Mutating a nanobody against a Streptomyces phosphopantetheine-binding protein

The target is a phosphopantetheine-binding protein from Streptomyces, or possibly one domain of it: MINASPVNHEPEQGVVMSQASAESSALERLLEVISDTLEMEVKDGSVSFLGLGGDSLAAIIVAETLREEGLIVEIGDIFSDMPLERVATALQAP

The starting nanobody, numbered sequentially along its chain, is: QVQLVESGGGLVQAGGSLKVSCAASGRDTEKLYMAWFRQAPGKEREFVSGISRDGFAIYADSVKGRFTISRDNTKNTVSLQMDSLKPEDTAVYYCAAVGGRLSRLLRAEKIDYWGQGTQVTVSS

The predicted pose of the binder on its target:
Amino acid sequence: MINASPVNHEPEQGVVMSQASAESSALERLLEVISDTLEMEVKDGSVSFLGLGGDSLAAIIVAETLREEGLIVEIGDIFSDMPLERVATALQAP
Amino acid sequence: QVQLVESGGGLVQAGGSLKVSCAASGRDTEKLYMAWFRQAPGKEREFVSGISRDGFAIYADSVKGRFTISRDNTKNTVSLQMDSLKPEDTAVYYCAAVGGRLSRLLRAEKIDYWGQGTQVTVSS
Repeated sequence: MINASPVNHEPEQGVVMSQASAESSALERLLEVISDTLEMEVKDGSVSFLGLGGDSLAAIIVAETLREEGLIVEIGDIFSDMPLERVATALQAP
Repeated sequence: QVQLVESGGGLVQAGGSLKVSCAASGRDTEKLYMAWFRQAPGKEREFVSGISRDGFAIYADSVKGRFTISRDNTKNTVSLQMDSLKPEDTAVYYCAAVGGRLSRLLRAEKIDYWGQGTQVTVSS
């Protein structure tokens, strides 16, 4: 039997990192952009943008930064109480 | 090396309008995120407005709806149209530029290039 589970080498961080490689990468990128924009270290996708104290300007900047990096998300999904791990599942390639 | 030169500052009465402009020169200026910051006497420089490489605009809450940022990559200029001016808008206005990410525009310490500033004075 071929043991060909391609366990990729993306870092598995936080409580939701057991998902597919693409979703793990999307969450990591979302958390990185949010961390950069809010100037705080965000490693846990169970928190929400509003829970971190993010405002509407910061949400707009996160959405546009992600769009420029090839990921589409609605500003309203970011600027909400939705857990960031759930926001990450809504990211779409253009 | 990038250089930024502001123009268009001046004295205006409250309720009036003024346009400041920033000419950028140097390599790869079209790849830069551009912003306006301002500094009132005794205060820190604060973000006013920014614009992405392809023209997506952002604004501080204090100026939203009154100020309009625009850029023209063929002329390498960024402009800030300021309407409904208030005395609290009085400040030196600085053109700023940064590479990398749009979010870097929010923080003065992340800025790669600064202009020399242009004074805007709004009398009551």

All structures and effects on binding here are computed, not measured, and reflect a model's judgment of the interface.

The first step makes R53P in CDR2. Seemingly, this variant's predicted affinity for the target is higher than that of the starting design. The binder's R53 only grazes the target's E68, and proline makes no lasting contact, so the contacts do not explain the gain. Proline restricts the backbone and may steady the loop. This variant becomes the reference, the design on which further mutations are made and against which they are judged.

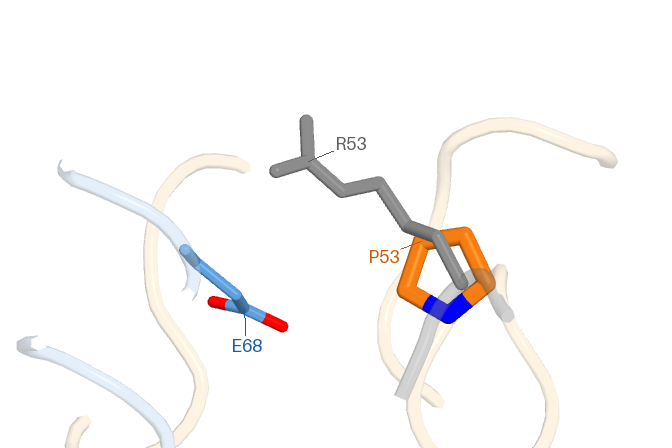
R53P near the target's E68, with the old side chain gray, the new one orange and target residues blue. Dashes in these pictures mark polar contacts in a single prediction; the discussion ignores those that don't recur across predictions.

It seems that S52T, when placed in the reference, is inconsequential for predicted binding. The CDR2 serine brushes the target's E68, and threonine brushes E64 as well. The binder's D54 also ceases to sit close to the like-charged E68, without evident benefit. The reference keeps serine.

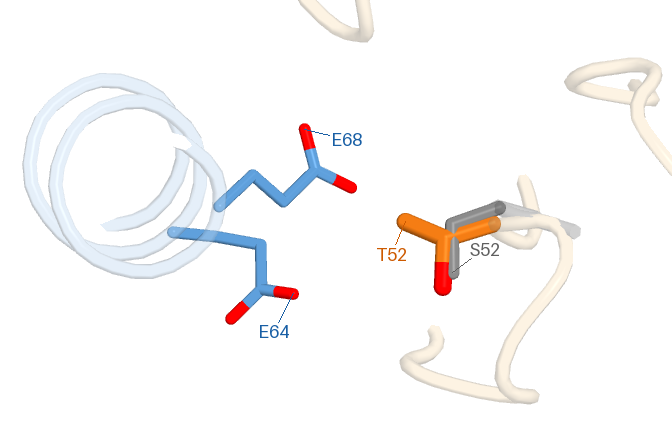
S52T beside the target's E64 and E68.

Relative to the reference, F56R in CDR2 with S103L and R107M in CDR3 makes a far poorer predicted binder. In the reference, F56 rests against the target's I60 and E64, S103 hydrogen-bonds to its D36, and R107 forms a salt bridge with its E39. The model cannot place the variant reliably. Leucine and methionine cannot supply those polar side-chain interactions, but any of the mutations could be responsible, and none is kept.

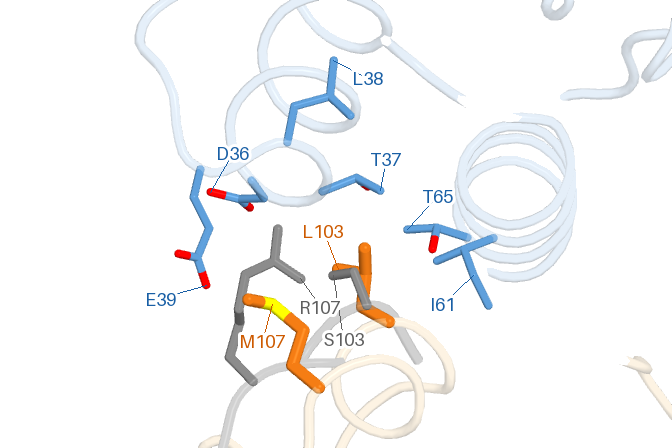
S103L and R107M with the target's D36, T37 and E39.

The next step combines D54N, I58L and S103G, and the variant's computed affinity is far lower than the reference's. Asparagine gives up the salt bridge from the binder's D54 to the target's R67. Leucine in CDR2 still lies against the target's L57 and I61, while glycine loses the hydrogen bond to its D36. The binder's R101, though unchanged, also loses its salt bridges to the target's E32 and E69. Weakened polar anchoring is a plausible cause, and the reference stands.

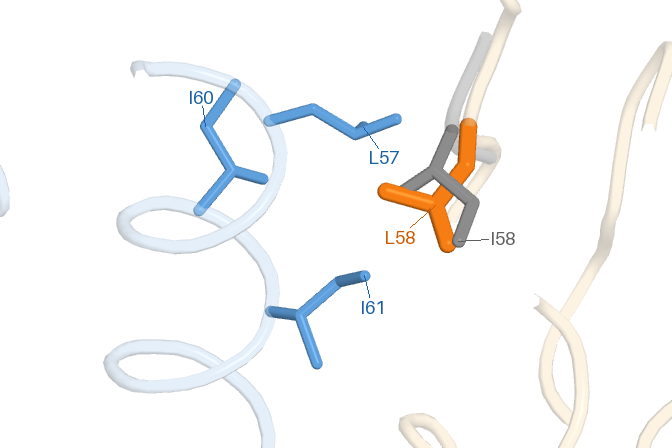
I58L with the target's L57, I60 and I61.

It seems that Y33K in CDR1, joined by R101H and L106W in CDR3, is strongly unfavorable to predicted binding. No dependable arrangement of the complex emerges. In the reference, Y33 hydrogen-bonds to the target's E68, R101 pairs with its E32, D36 and E69, and L106 sits against its L57 and I61. Histidine is shorter than arginine and mostly neutral, and tryptophan may crowd the leucine's site. The blame cannot be divided, and the set is dropped.

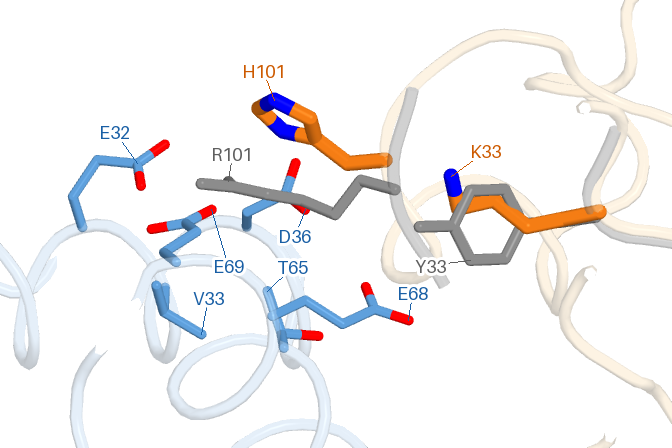
R101H and Y33K, overlaid on the earlier pose, with the target's E32, D36, E68 and E69.

Relative to the reference, Y33K with S52T and D54R gives a better predicted binder. K33 replaces the tyrosine's hydrogen bond with a salt bridge to the target's E68, and T52 again makes only light contact. The binder's D54 paired with the target's R67 but lay near its acidic E68. R54 instead pairs with the target's E64 and leans against R67 despite their shared charge. Added positive charge plausibly suits this acidic helix. Since S52T alone changed little, the other mutations are the likelier contributors. All three enter the reference.

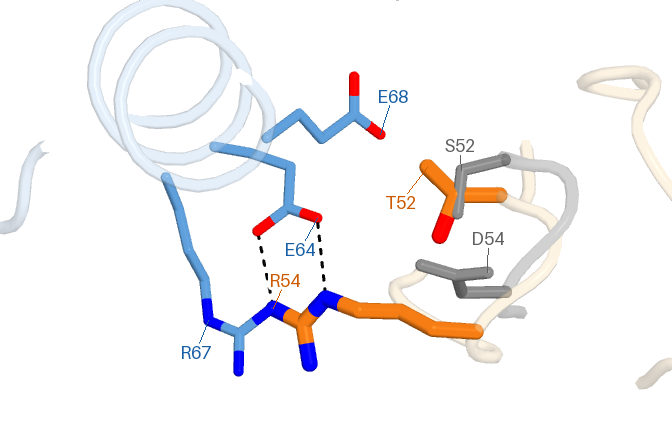
D54R and S52T with the target's E64, R67 and E68.

With T52R, F56W and R101G, the variant's modelled affinity falls far below that of the reference. Its position on the target is uncertain. Glycine removes the side chain that reaches the target's E32, D36 and E69, while the two CDR2 mutations add bulk near its E64. Either lost charge pairing or crowding could account for the result, and the mutations are discarded.

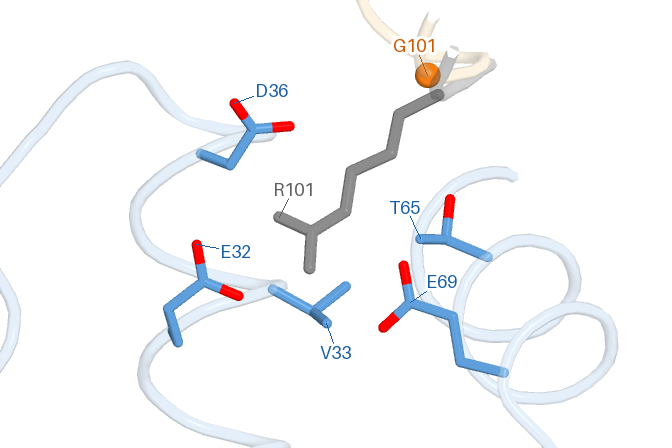
R101G, overlaid on the earlier pose, with the target's E32, D36 and E69.

E109S in CDR3, when placed in the reference, appears inconsequential for predicted binding. The binder's glutamate lies near the target's E39, and serine removes this meeting of like charges without making a contact of its own. The repulsion may be weak to begin with, as it often is between charges exposed to water. The reference retains E109.

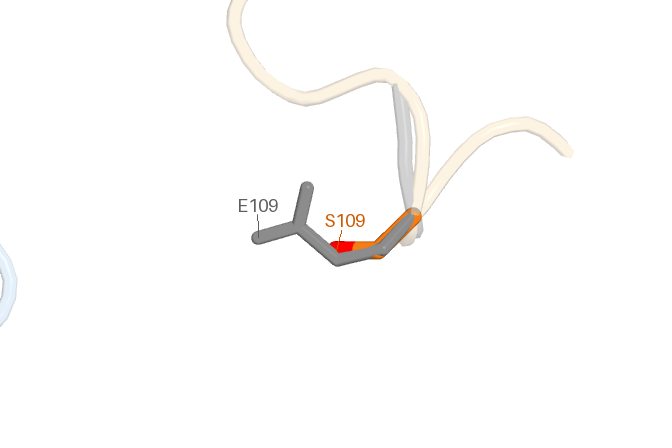
E109S, with the old binder overlaid on the new pose and no target residue near enough to draw.

Relative to the reference, R54F, Y59L and S103P together make a much poorer predicted binder. Phenylalanine loses the salt bridge to the target's E64, and leucine loses the CDR2 tyrosine's faint contact with the target's L57. Proline lies against the target's D36, I61 and T65 but cannot donate serine's hydrogen bond. The binder shifts, and its I58 leaves the target's L57. The new surface contact apparently does not make up for these losses, so nothing is carried forward.

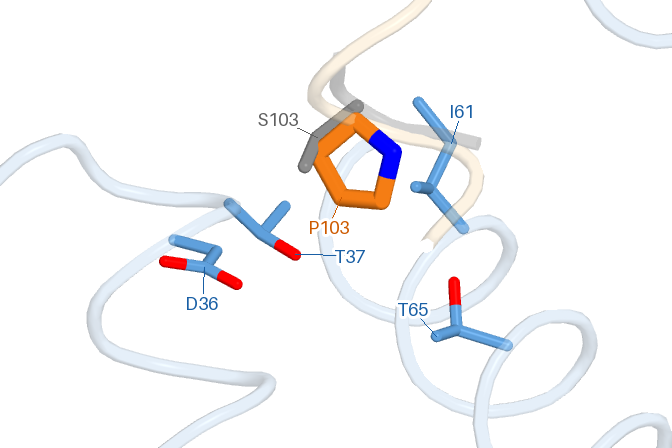
S103P with the target's D36, T37, I61 and T65, the old binder overlaid on the new pose.

For R54K, R101I and L102Y, the variant's predicted affinity is far lower than the reference's. The model finds no convincing way to seat it. Lysine preserves the charge at binder position 54, but isoleucine cannot form the salt bridges of R101. Tyrosine puts a larger, more polar group where the CDR3 residue L102 meets the target's I61 and E64. The two CDR3 changes are chemically the more drastic, though neither is isolated. The reference is unchanged.

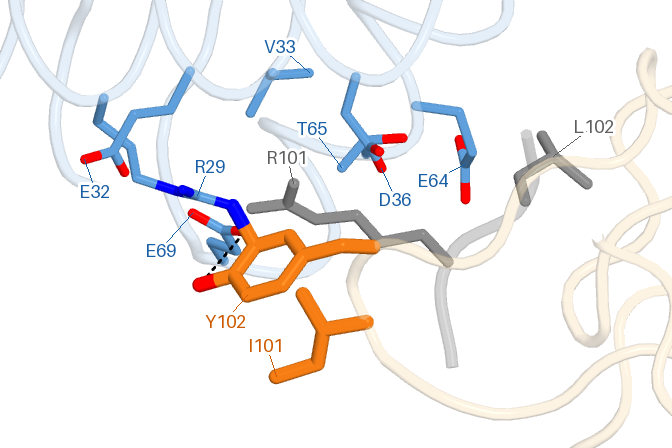
R101I and L102Y with the target's E32, D36, E64, T65 and E69.

It seems that R54K, this time with F56N and L102G, is highly unfavorable to computed binding. Again the placement is unreliable. The binder's F56 and L102 cover the target's I60, I61 and the side of E64, and asparagine and glycine offer much less nonpolar surface to do so. That loss could explain the outcome, leaving the effect of lysine unknown. The set is not kept.

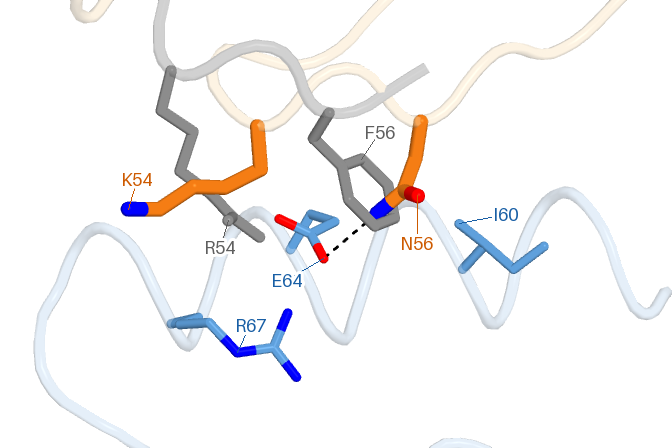
F56N and R54K with the target's I60, E64 and R67.

Relative to the reference, F56V with V98A and A108P yields a better predicted binder. Valine keeps the contact with the target's E64 and gives up I60, which the binder's I58 now reaches. CDR3 positions 98 and 108 have no steady target contact before or after. Elsewhere, the binder's R107 gains a salt bridge to the target's D36 and its E109 no longer lies close to the target's E39, although its D61 approaches the target's like-charged D55. The loops may be settling into a better fit, but no single mutation can be credited. All three join the reference.

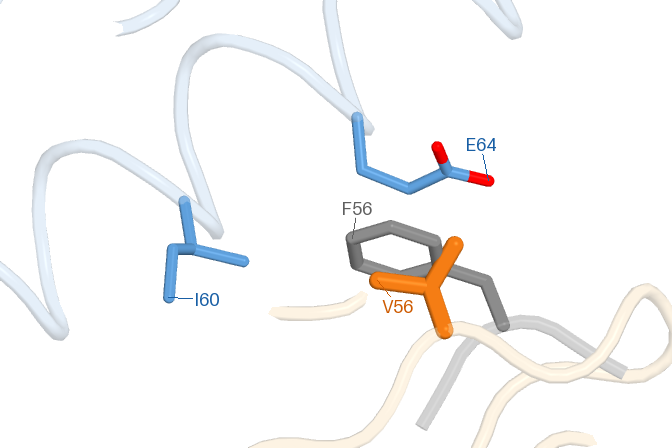
F56V with the target's I60 and E64.

Given R54F, L102N and L106R, the variant's expected affinity is much lower than that of the reference. The model cannot settle on a bound arrangement. Both binder leucines normally touch the target's I61, a nonpolar side chain that offers nothing to an amide or a charge. Phenylalanine also cannot pair with the target's E64. These mismatches may add up, and the reference stays.

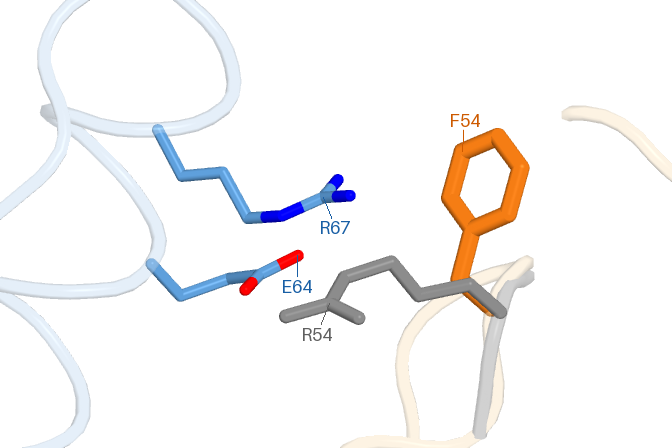
R54F, overlaid on the earlier pose, with the target's E64 and R67.

The combination of I58F, G100D and R101Y seems strongly unfavorable to predicted binding. Phenylalanine retains the contacts with the target's L57, I60 and I61, though the binder's L106 trades I61 for L57. Aspartate in CDR3, like the glycine before it, skims the target's E68, but now brings a negative charge. Tyrosine makes no lasting contact where R101 paired with the target's E32, D36 and E69. That is the clearest loss, and it fits the other poor results involving R101. None of these mutations is kept.

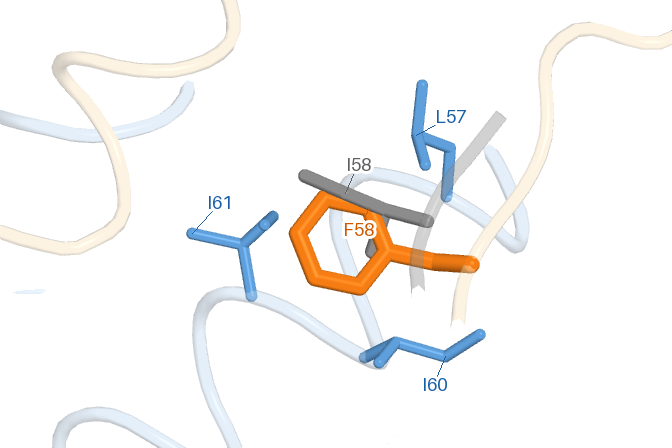
I58F with the target's L57, I60 and I61.

Relative to the reference, A57D in CDR2 gives a roughly equivalent predicted binder. Alanine and aspartate both only graze the target's I60. A side chain so peripheral can probably keep its charge in water, at little cost or benefit. Alanine remains.

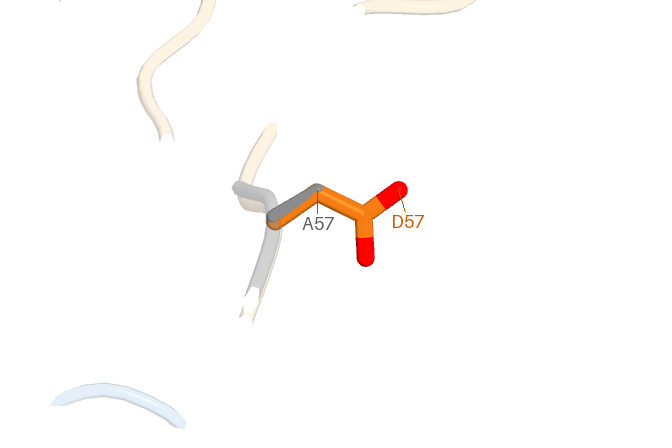
A57D, with no target residue near enough to draw.

Seemingly, the L102K variant's predicted affinity is far lower than that of the reference. The binder's leucine rests against the target's I61 and E64, and with lysine the complex can no longer be modelled with confidence. A nearby glutamate might look like a partner for lysine, but this site more likely needs a nonpolar side chain that fits snugly. This mutation is made alone, so it shows directly that the prediction depends on position 102. Leucine stays.

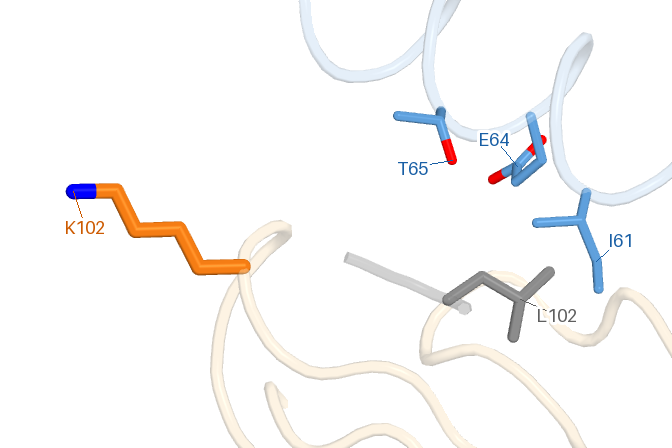
L102K, overlaid on the earlier pose, with the target's I61, E64 and T65.

It seems that T52N, when placed in the reference, is of little consequence for predicted binding. Threonine makes only slight contact with the target's E64, whereas asparagine lies against it and hydrogen-bonds to both E64 and E68. New hydrogen bonds need not be a net gain, since they may merely replace bonds to water. The reference keeps T52.

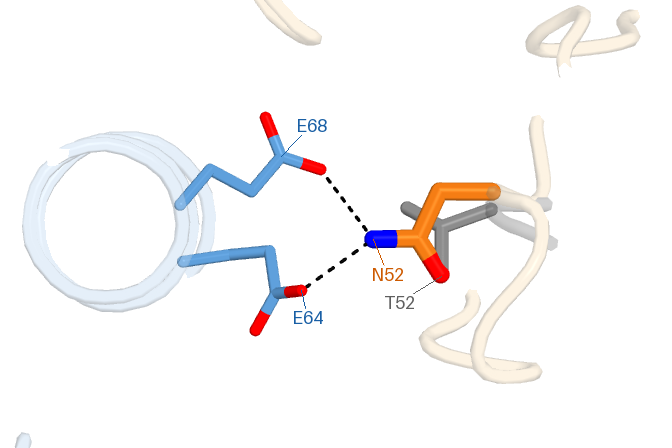
T52N with the target's E64 and E68.

Relative to the reference, S103G, L106I and R107T make a far poorer predicted binder, one that the model cannot position reliably. Glycine has no hydroxyl for the target's D36, and isoleucine changes the shape presented to its I61. Threonine lacks the reach and charge of R107, which pairs with the target's D36 and E39 and hydrogen-bonds to the backbone of D36 and T37. Losing this polar network is a likely cause, and the set is dropped.

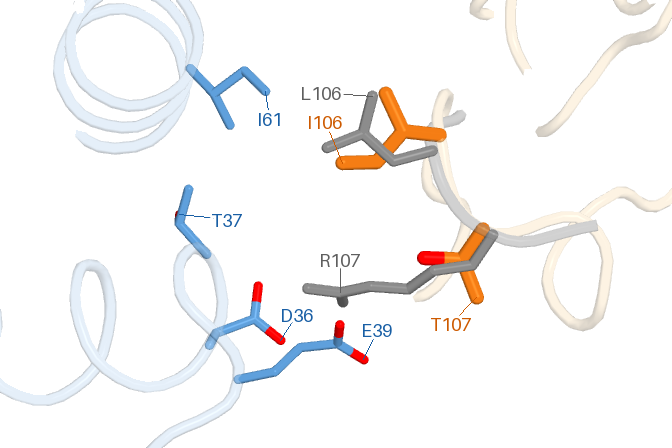
R107T and L106I, overlaid on the earlier pose, with the target's D36, T37, E39 and I61.

With I58L alone, the variant's computed affinity is about the same as the reference's. Leucine covers the target's L57, I60 and I61 just as isoleucine does, while the binder's E109 comes near the target's E39 again. This tolerance suggests that the earlier drop with D54N, I58L and S103G owed more to the other two mutations, although the background differed. The reference keeps I58.

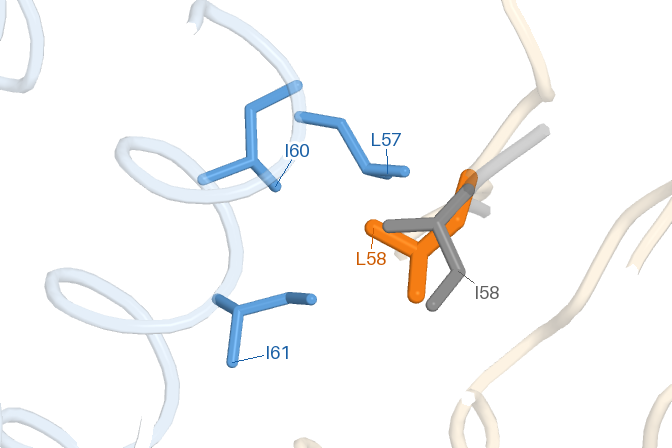
I58L with the target's L57, I60 and I61.

The best design carries Y33K, S52T, R53P, D54R, F56V, V98A and A108P. It is predicted to bind far better than the starting nanobody, with a confidently modelled interface.

Its sequence is: QVQLVESGGGLVQAGGSLKVSCAASGRDTEKLKMAWFRQAPGKEREFVSGITPRGVAIYADSVKGRFTISRDNTKNTVSLQMDSLKPEDTAVYYCAAAGGRLSRLLRPEKIDYWGQGTQVTVSS

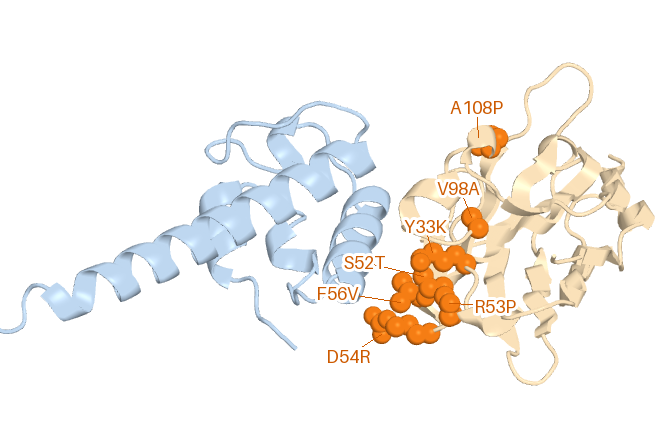
The final complex, with the target pale blue, the binder pale orange and side chains that differ from the start as orange spheres.

Against this target, the predictions favor a nonpolar center bordered by positive charges. The target's L57, I60 and I61 are covered by aliphatic binder residues: isoleucine or leucine at 58, and leucine at 102 and 106. Valine at binder position 56 fits beside the target's E64, and proline is favored at 53, perhaps for loop shape.

Around that center, the favored binder offers R101 to the target's E32, D36 and E69, R107 to its D36 and E39, R54 to its E64 and K33 to its E68. The binder's S103 supplies a small hydrogen-bond donor for the target's D36, and its framework K64 hydrogen-bonds to the target's S56.

The clearest thing to avoid is lysine at binder position 102. Every variant replacing R101, S103, L106 or R107 also fares much worse in the predictions, though always alongside other mutations. The changes tried alone at binder positions 52, 57 and 109 make little predicted difference, even when they add hydrogen bonds or remove a repulsion.